The target was the phage tail protein.

Target sequence: MFAAKSTCGFYDPSFQQCIPDDAVEITADEHMVLLEGQGKGKLISWGDDGYPFLTEMPAPSPEQLATVERAWRDSRLSATDSVVARHRDEQEEALGTTLTSEQYVELQTYRRTLRNWPEAGGFPLSEHRPPAPTWLSTLPQ

Starting minibinder sequence: MSREERERFIRAMERLYPLYPGLERRLRRLRERDPAELDRMYEFFRKNGSPPYRRAEEYFRRRLA

Structure prediction before any mutation:
Amino acid sequence: MFAAKSTCGFYDPSFQQCIPDDAVEITADEHMVLLEGQGKGKLISWGDDGYPFLTEMPAPSPEQLATVERAWRDSRLSATDSVVARHRDEQEEALGTTLTSEQYVELQTYRRTLRNWPEAGGFPLSEHRPPAPTWLSTLPQ
Amino acid sequence: MSREERERFIRAMERLYPLYPGLERRLRRLRERDPAELDRMYEFFRKNGSPPYRRAEEYFRRRLA
């Protein structure tokens, strides 16, 4: 059986004809150990010699976490845009509003906190995300 | 593909993915149900090599319903 760093793949020469030039031969037992480790959440990595081995999964980089947190923030702003627009429309009609004035202030405070999330001291750790007002999840669509 | 070629492919897939539950049985059932799909799977692995187990598991999940 063969393993190839260039493709991060395994090859059986009994049916596969296009085996990469960088392939190395491994035993069935070595292959099994690698697969068992991967099933337990380890990562198959490839040495400079082209041989596969098991390592722990790497933690996400700060840059990867920041990308995720900016996307989350933008999603929360987008999801609340309609709530703001509805409140403004209801105020213009003067027939009563779905949100109280206090709730609207809370919403605008939350949205300001969201806009500033990338500058917060807890960024980009998701456990430090700005909390939404508790009533926001109970609003009718 | 000939009967012998399909059998060789099924045995090779079991060697490549020995931890995938019931892979040989599922591929033999696919051979009986839809041999053209088995032949497309053969061409995929022949051309693209054998992906890591996680990618292969997702591929099998989609194809071996």

All structures and changes in binding were computational predictions, and none was checked by measurement.

## Candidate 1: R55A

The binder replacement under evaluation was R55A, and it gave a looser predicted binder than the starting design, which remained the current lead. R55 sat in a loop with no consistent target contact, yet the alanine variant could not be placed reliably on the target. The contacts did not explain the loss.

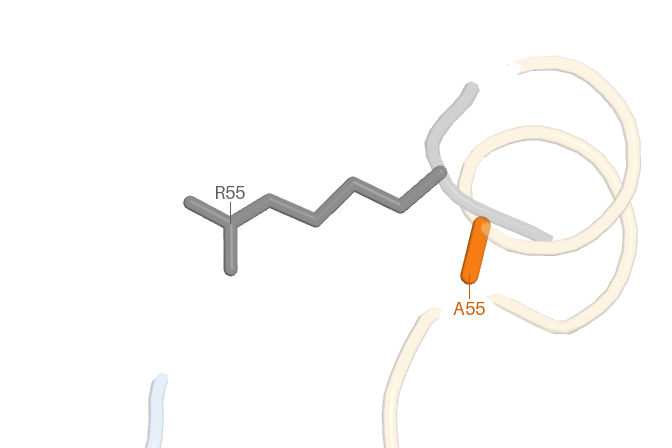
R55A, with the old side chain in gray and the new in orange; target residues, blue in close-ups, are too distant to appear. The close-ups each come from a single predicted structure, whose polar contacts are dashed; some don't hold up in repeat predictions, and the text doesn't count them.

## Candidate 2: Y42A

With Y42A in place, predicted binding was stronger, and this candidate became the current lead. In helix 3, Y42 had rested against target F15, which alanine only grazed. Binder R46 now met F15, while binder L16 and F45 lost their packing against it. Removing the bulky ring may have let the binder settle differently around F15.

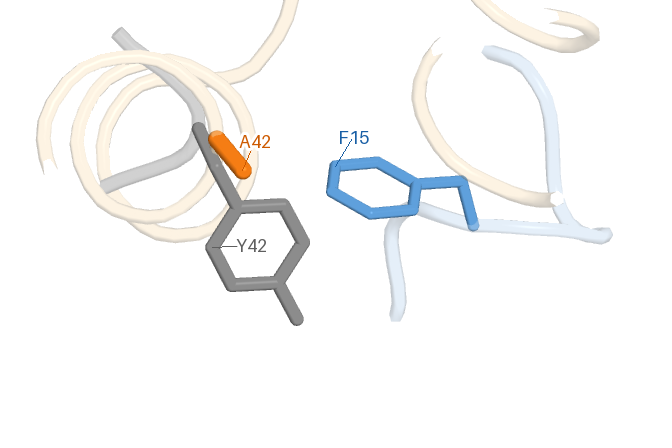
Y42A beside target F15.

## Candidate 3: R8A and L19G

The predicted outcome for R8A with L19G, against the current lead, was a large loss. R8 in helix 1 had only brushed target S14 and F15, whereas loop residue L19 had lain against M32, L35 and E36 on a target helix. The variant had no dependable binding arrangement. Losing leucine's hydrophobic contact seemed the likelier cause, though this candidate did not separate the replacements.

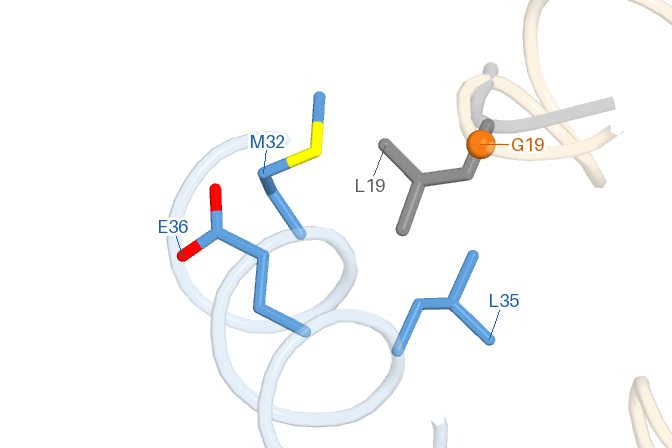
L19G with target M32, L35 and E36.

## Candidate 4: L16I

L16I amounted to a predicted setback. From helix 1, leucine had reached target M1, F10, Y11 and D12, but isoleucine kept only D12. The two are equal in size, so isoleucine's branching nearer the backbone probably fitted this surface less well.

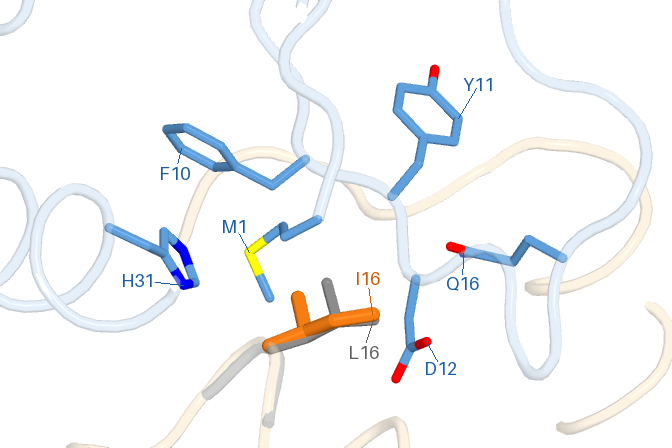
L16I with target M1, F10, Y11, D12, Q16 and H31.

## Candidate 5: F9Y and Y53H

On this prediction, F9Y with Y53H made little difference to binding, and neither was kept. Binder position 9 in helix 1 still leaned on target F15, and loop position 53 on target L35. Both remained aromatic, which may have sufficed to preserve those contacts.

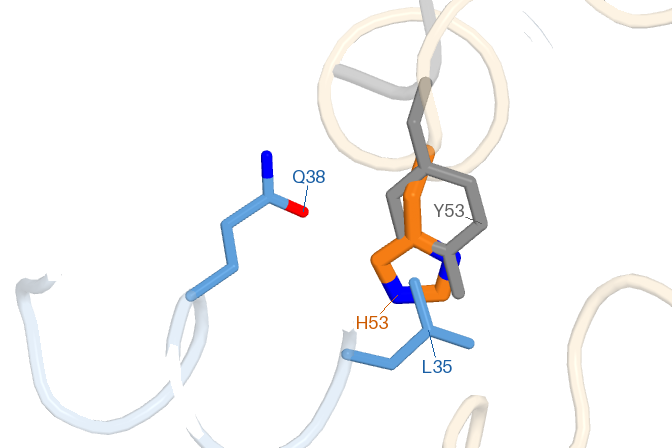
Y53H with target L35 and Q38.

## Candidate 6: E32R

With E32R, the modelled binder plausibly held the target about as well as the current lead, which was retained. Neither side chain at this helix 2 position engaged the target consistently, which probably explained why reversing the charge mattered little.

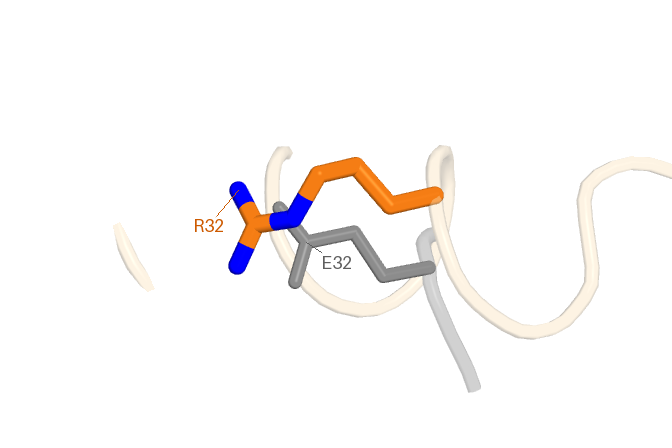
E32R, with no target residue near enough to show.

## Candidate 7: L38F and F60L

Evaluating L38F with F60L gave a tighter predicted binder, and both joined Y42A in the current lead. Neither binder position 38 in helix 3 nor 60 in helix 4 made lasting target contact, before or after. Better packing within the binder was possible, but the contacts offered no explanation, and neither replacement could be credited alone.

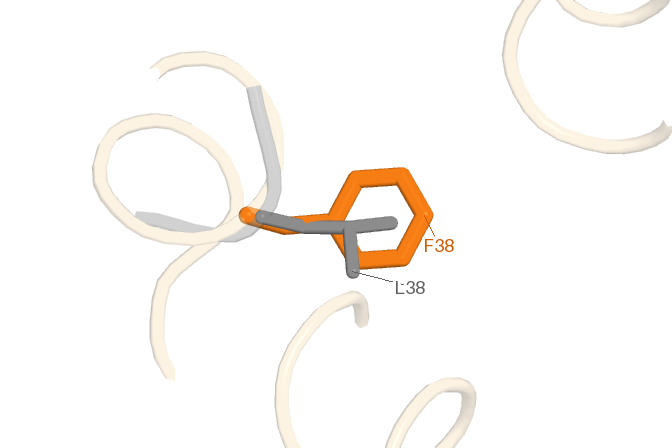
L38F, with no target residue close enough to draw.

## Candidate 8: F9M and R46H

With F9M and R46H in place, predicted binding was far weaker than for the current lead. Binder F9 and R46 had both pressed against target F15. R46, in helix 3, had also touched target Q17 and shared a backbone hydrogen bond with it. The variant could not be positioned with confidence. Disturbed packing around F15 was a reasonable inference, with either replacement or both responsible.

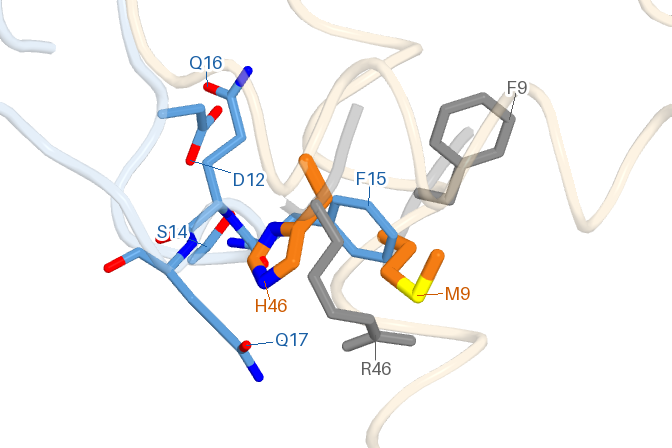
R46H and F9M laid onto the earlier design's pose, with target D12, S14, F15, Q16 and Q17.

## Candidate 9: E58R

Compared with the current lead, the computed outcome for E58R was a wash, and it was not carried forward. This helix 4 position had no persistent target contact with either charge.

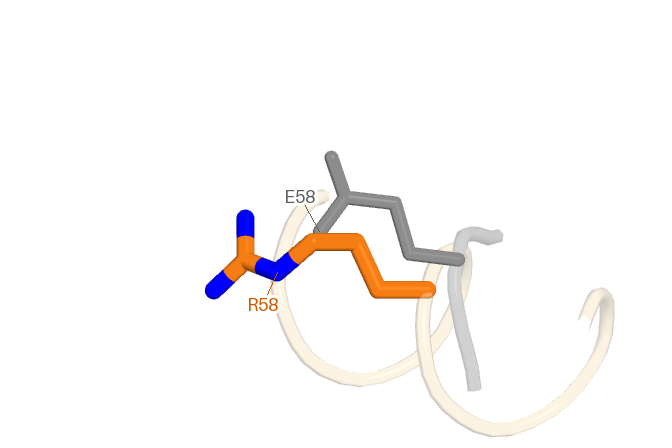
E58R, with no target residue within drawing distance.

## Candidate 10: L16F and N48H

L16F with N48H was, in sum, a large predicted setback. Binder F16 kept leucine's contacts with target F10, Y11 and D12 and added M1 and Q16, but lost the backbone hydrogen bond to H31. Binder H48 formed a backbone hydrogen bond to target Y11, where loop residue N48 had lacked a regular partner.

Elsewhere, binder S50 exchanged its hydrogen bond to target F10 for one between backbones, binder Y53 gained a backbone hydrogen bond to target Q38, and binder A12 lost target D12. The new contacts may have come with a poorer overall fit, though neither replacement was isolated here.

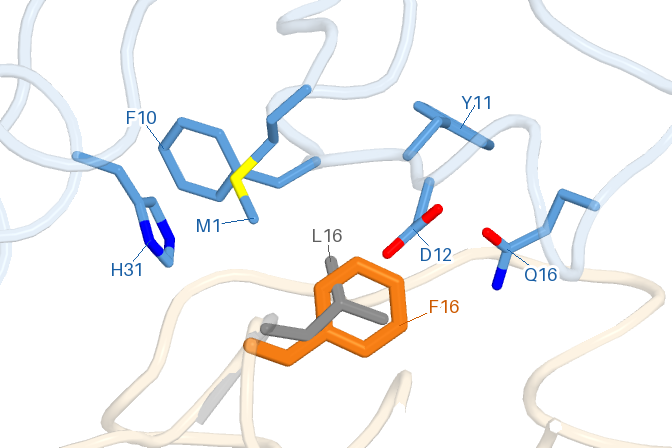
L16F with target M1, F10, Y11, D12, Q16 and H31.

## Candidate 11: N48G

On this prediction, N48G made binding far stronger, and it entered the current lead. Asparagine had made no sustained contact, and glycine only skimmed target Y11, Q16 and C18. However, binder F45 gained packing against target F15 and Q16, and binder R15 gained a backbone hydrogen bond to target H31, while binder Y53 left target L35. Glycine allows backbone shapes that other residues resist, and may have let the loop seat better.

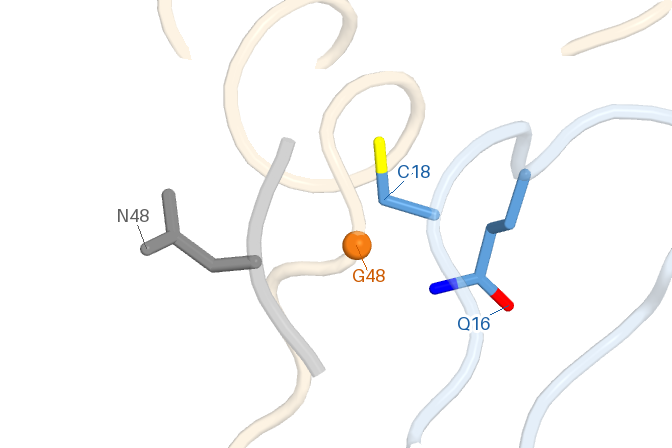
N48G with target Q16 and C18.

## Candidate 12: R8A

With R8A alone, the binder was expected to bind about the same, and the current lead stood. Arginine had lightly touched target S14 and F15. Alanine sat against F15, while binder F45 lost that contact. This pointed to L19G as the source of candidate 3's loss, although the lead had since changed.

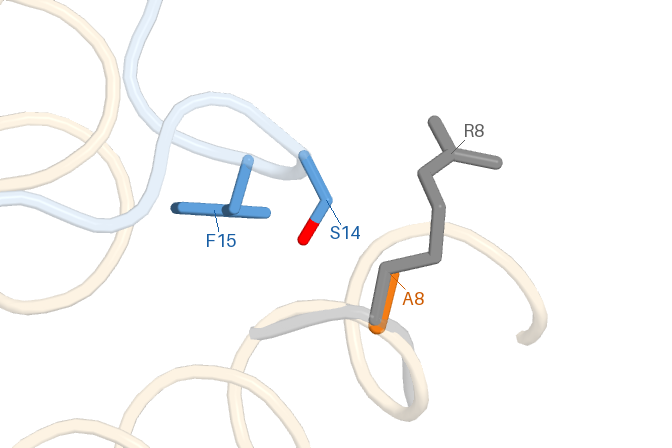
R8A with target S14 and F15.

## Candidate 13: A12R

The replacement evaluated was A12R, and the result was a far looser predicted binder. In helix 1, alanine had nestled against target D12 and F15. Arginine kept F15 but traded D12 for contact and a hydrogen bond with target S14. Binder R15 lost its hydrogen bonds to target S14 and H31, and binder F45 lost its packing against target Q16. The long side chain probably crowded a close-fitting spot.

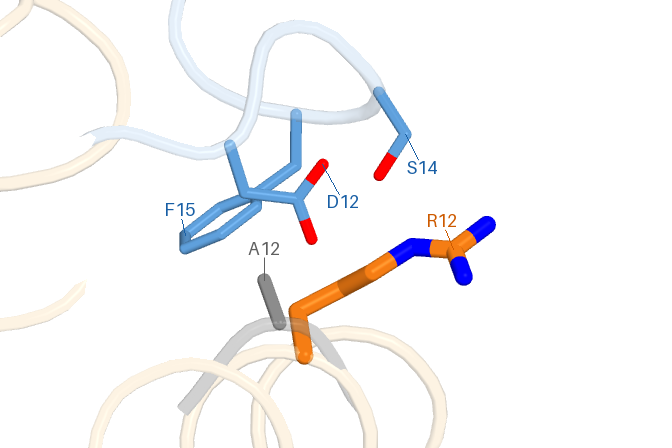
A12R with target D12, S14 and F15.

## Candidate 14: R46Y

With R46Y in place, computed binding roughly matched the current lead, so arginine stayed. Tyrosine preserved the packing against target F15 and Q17 and the backbone hydrogen bond with Q17. Binder M1 gained contact with target F15 as binder F45 lost it. Positive charge therefore appeared unnecessary at position 46.

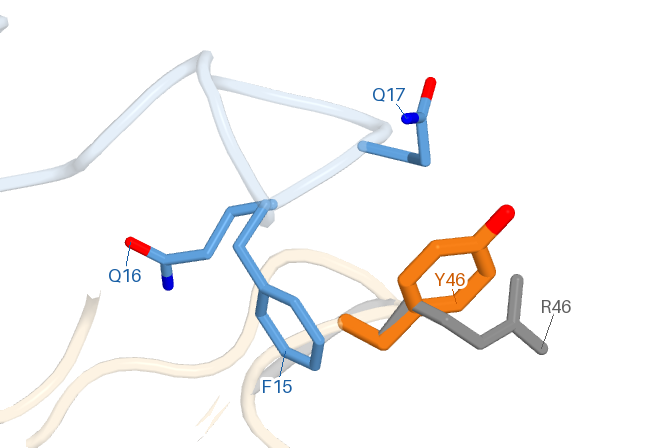
R46Y with target F15, Q16 and Q17.

## Candidate 15: F9W

Against the current lead, the predicted outcome for F9W was a loss. Tryptophan still met target F15, but binder F45 no longer did, and binder R15 lost its backbone hydrogen bond to target H31. The larger ring may have nudged the interface out of alignment.

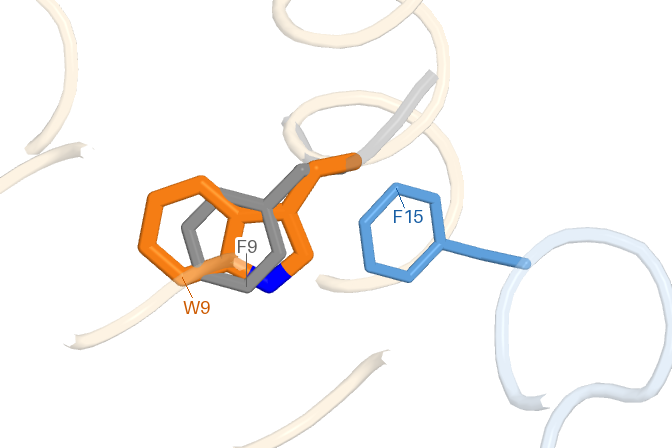
F9W beside target F15.

## Candidate 16: L16F

L16F alone came out as a large predicted setback. Leucine had fitted against target M1, F10, Y11 and D12, with a backbone hydrogen bond to H31, whereas the variant yielded no trustworthy placement. The ring was probably too bulky, which could also have accounted for candidate 10.

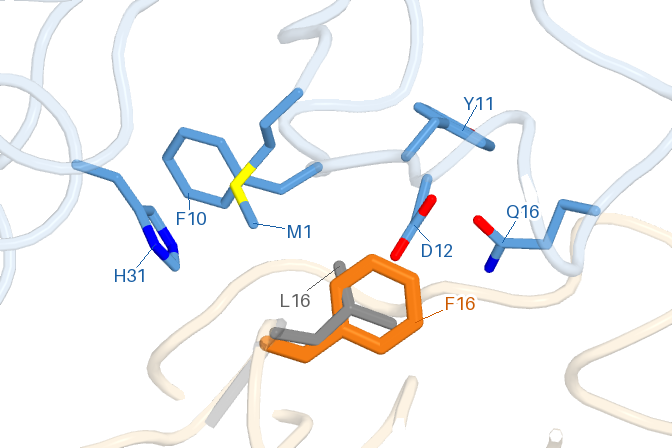
L16F among target M1, F10, Y11, D12, Q16 and H31.

## Overall result

The best design carried L38F, Y42A, N48G and F60L. It was predicted to bind far better than the start, with a confidently modelled interface.

Final sequence: MSREERERFIRAMERLYPLYPGLERRLRRLRERDPAEFDRMAEFFRKGGSPPYRRAEEYLRRRLA

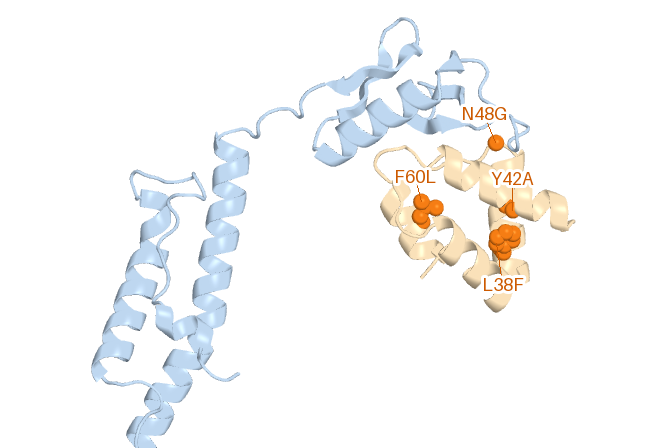
The final complex, with the target in pale blue, the binder in pale orange and side chains that differ from the start as orange spheres.

## What the target wanted from a binder

The predictions favored close packing around target F15 from binder F9, A12, F45 and R46. Position 9 suited phenylalanine and apparently tolerated tyrosine, while position 12 suited the small alanine. Position 46 accepted arginine or tyrosine, both keeping the backbone bond to target Q17. Leucine was preferred at binder position 16, against target M1, F10, Y11 and D12. Hydrophobic binder P18 and L19 covered target M32 and L35.

Binder R15 supplied a salt bridge to target D12 and hydrogen bonds to S14 and H31. In the final loop, binder G49 and S50 hydrogen-bonded to target Q16 and F10, respectively, and binder Y53 lay against target C8, F10, Q38, I44 and W46. Alternatives to these residues were not tested in that arrangement.

The predictions also favored alanine at binder position 42, glycine at 48 and, away from the interface, F38 together with L60. They disfavored added bulk in A12R, F9W and L16F, the altered branching of L16I, the pairing of F9M with R46H, and probably the removal of L19's side chain. Charge reversals at binder positions 32 and 58 brought no predicted benefit, and R55A suggested that even a residue without steady target contact could be costly to replace.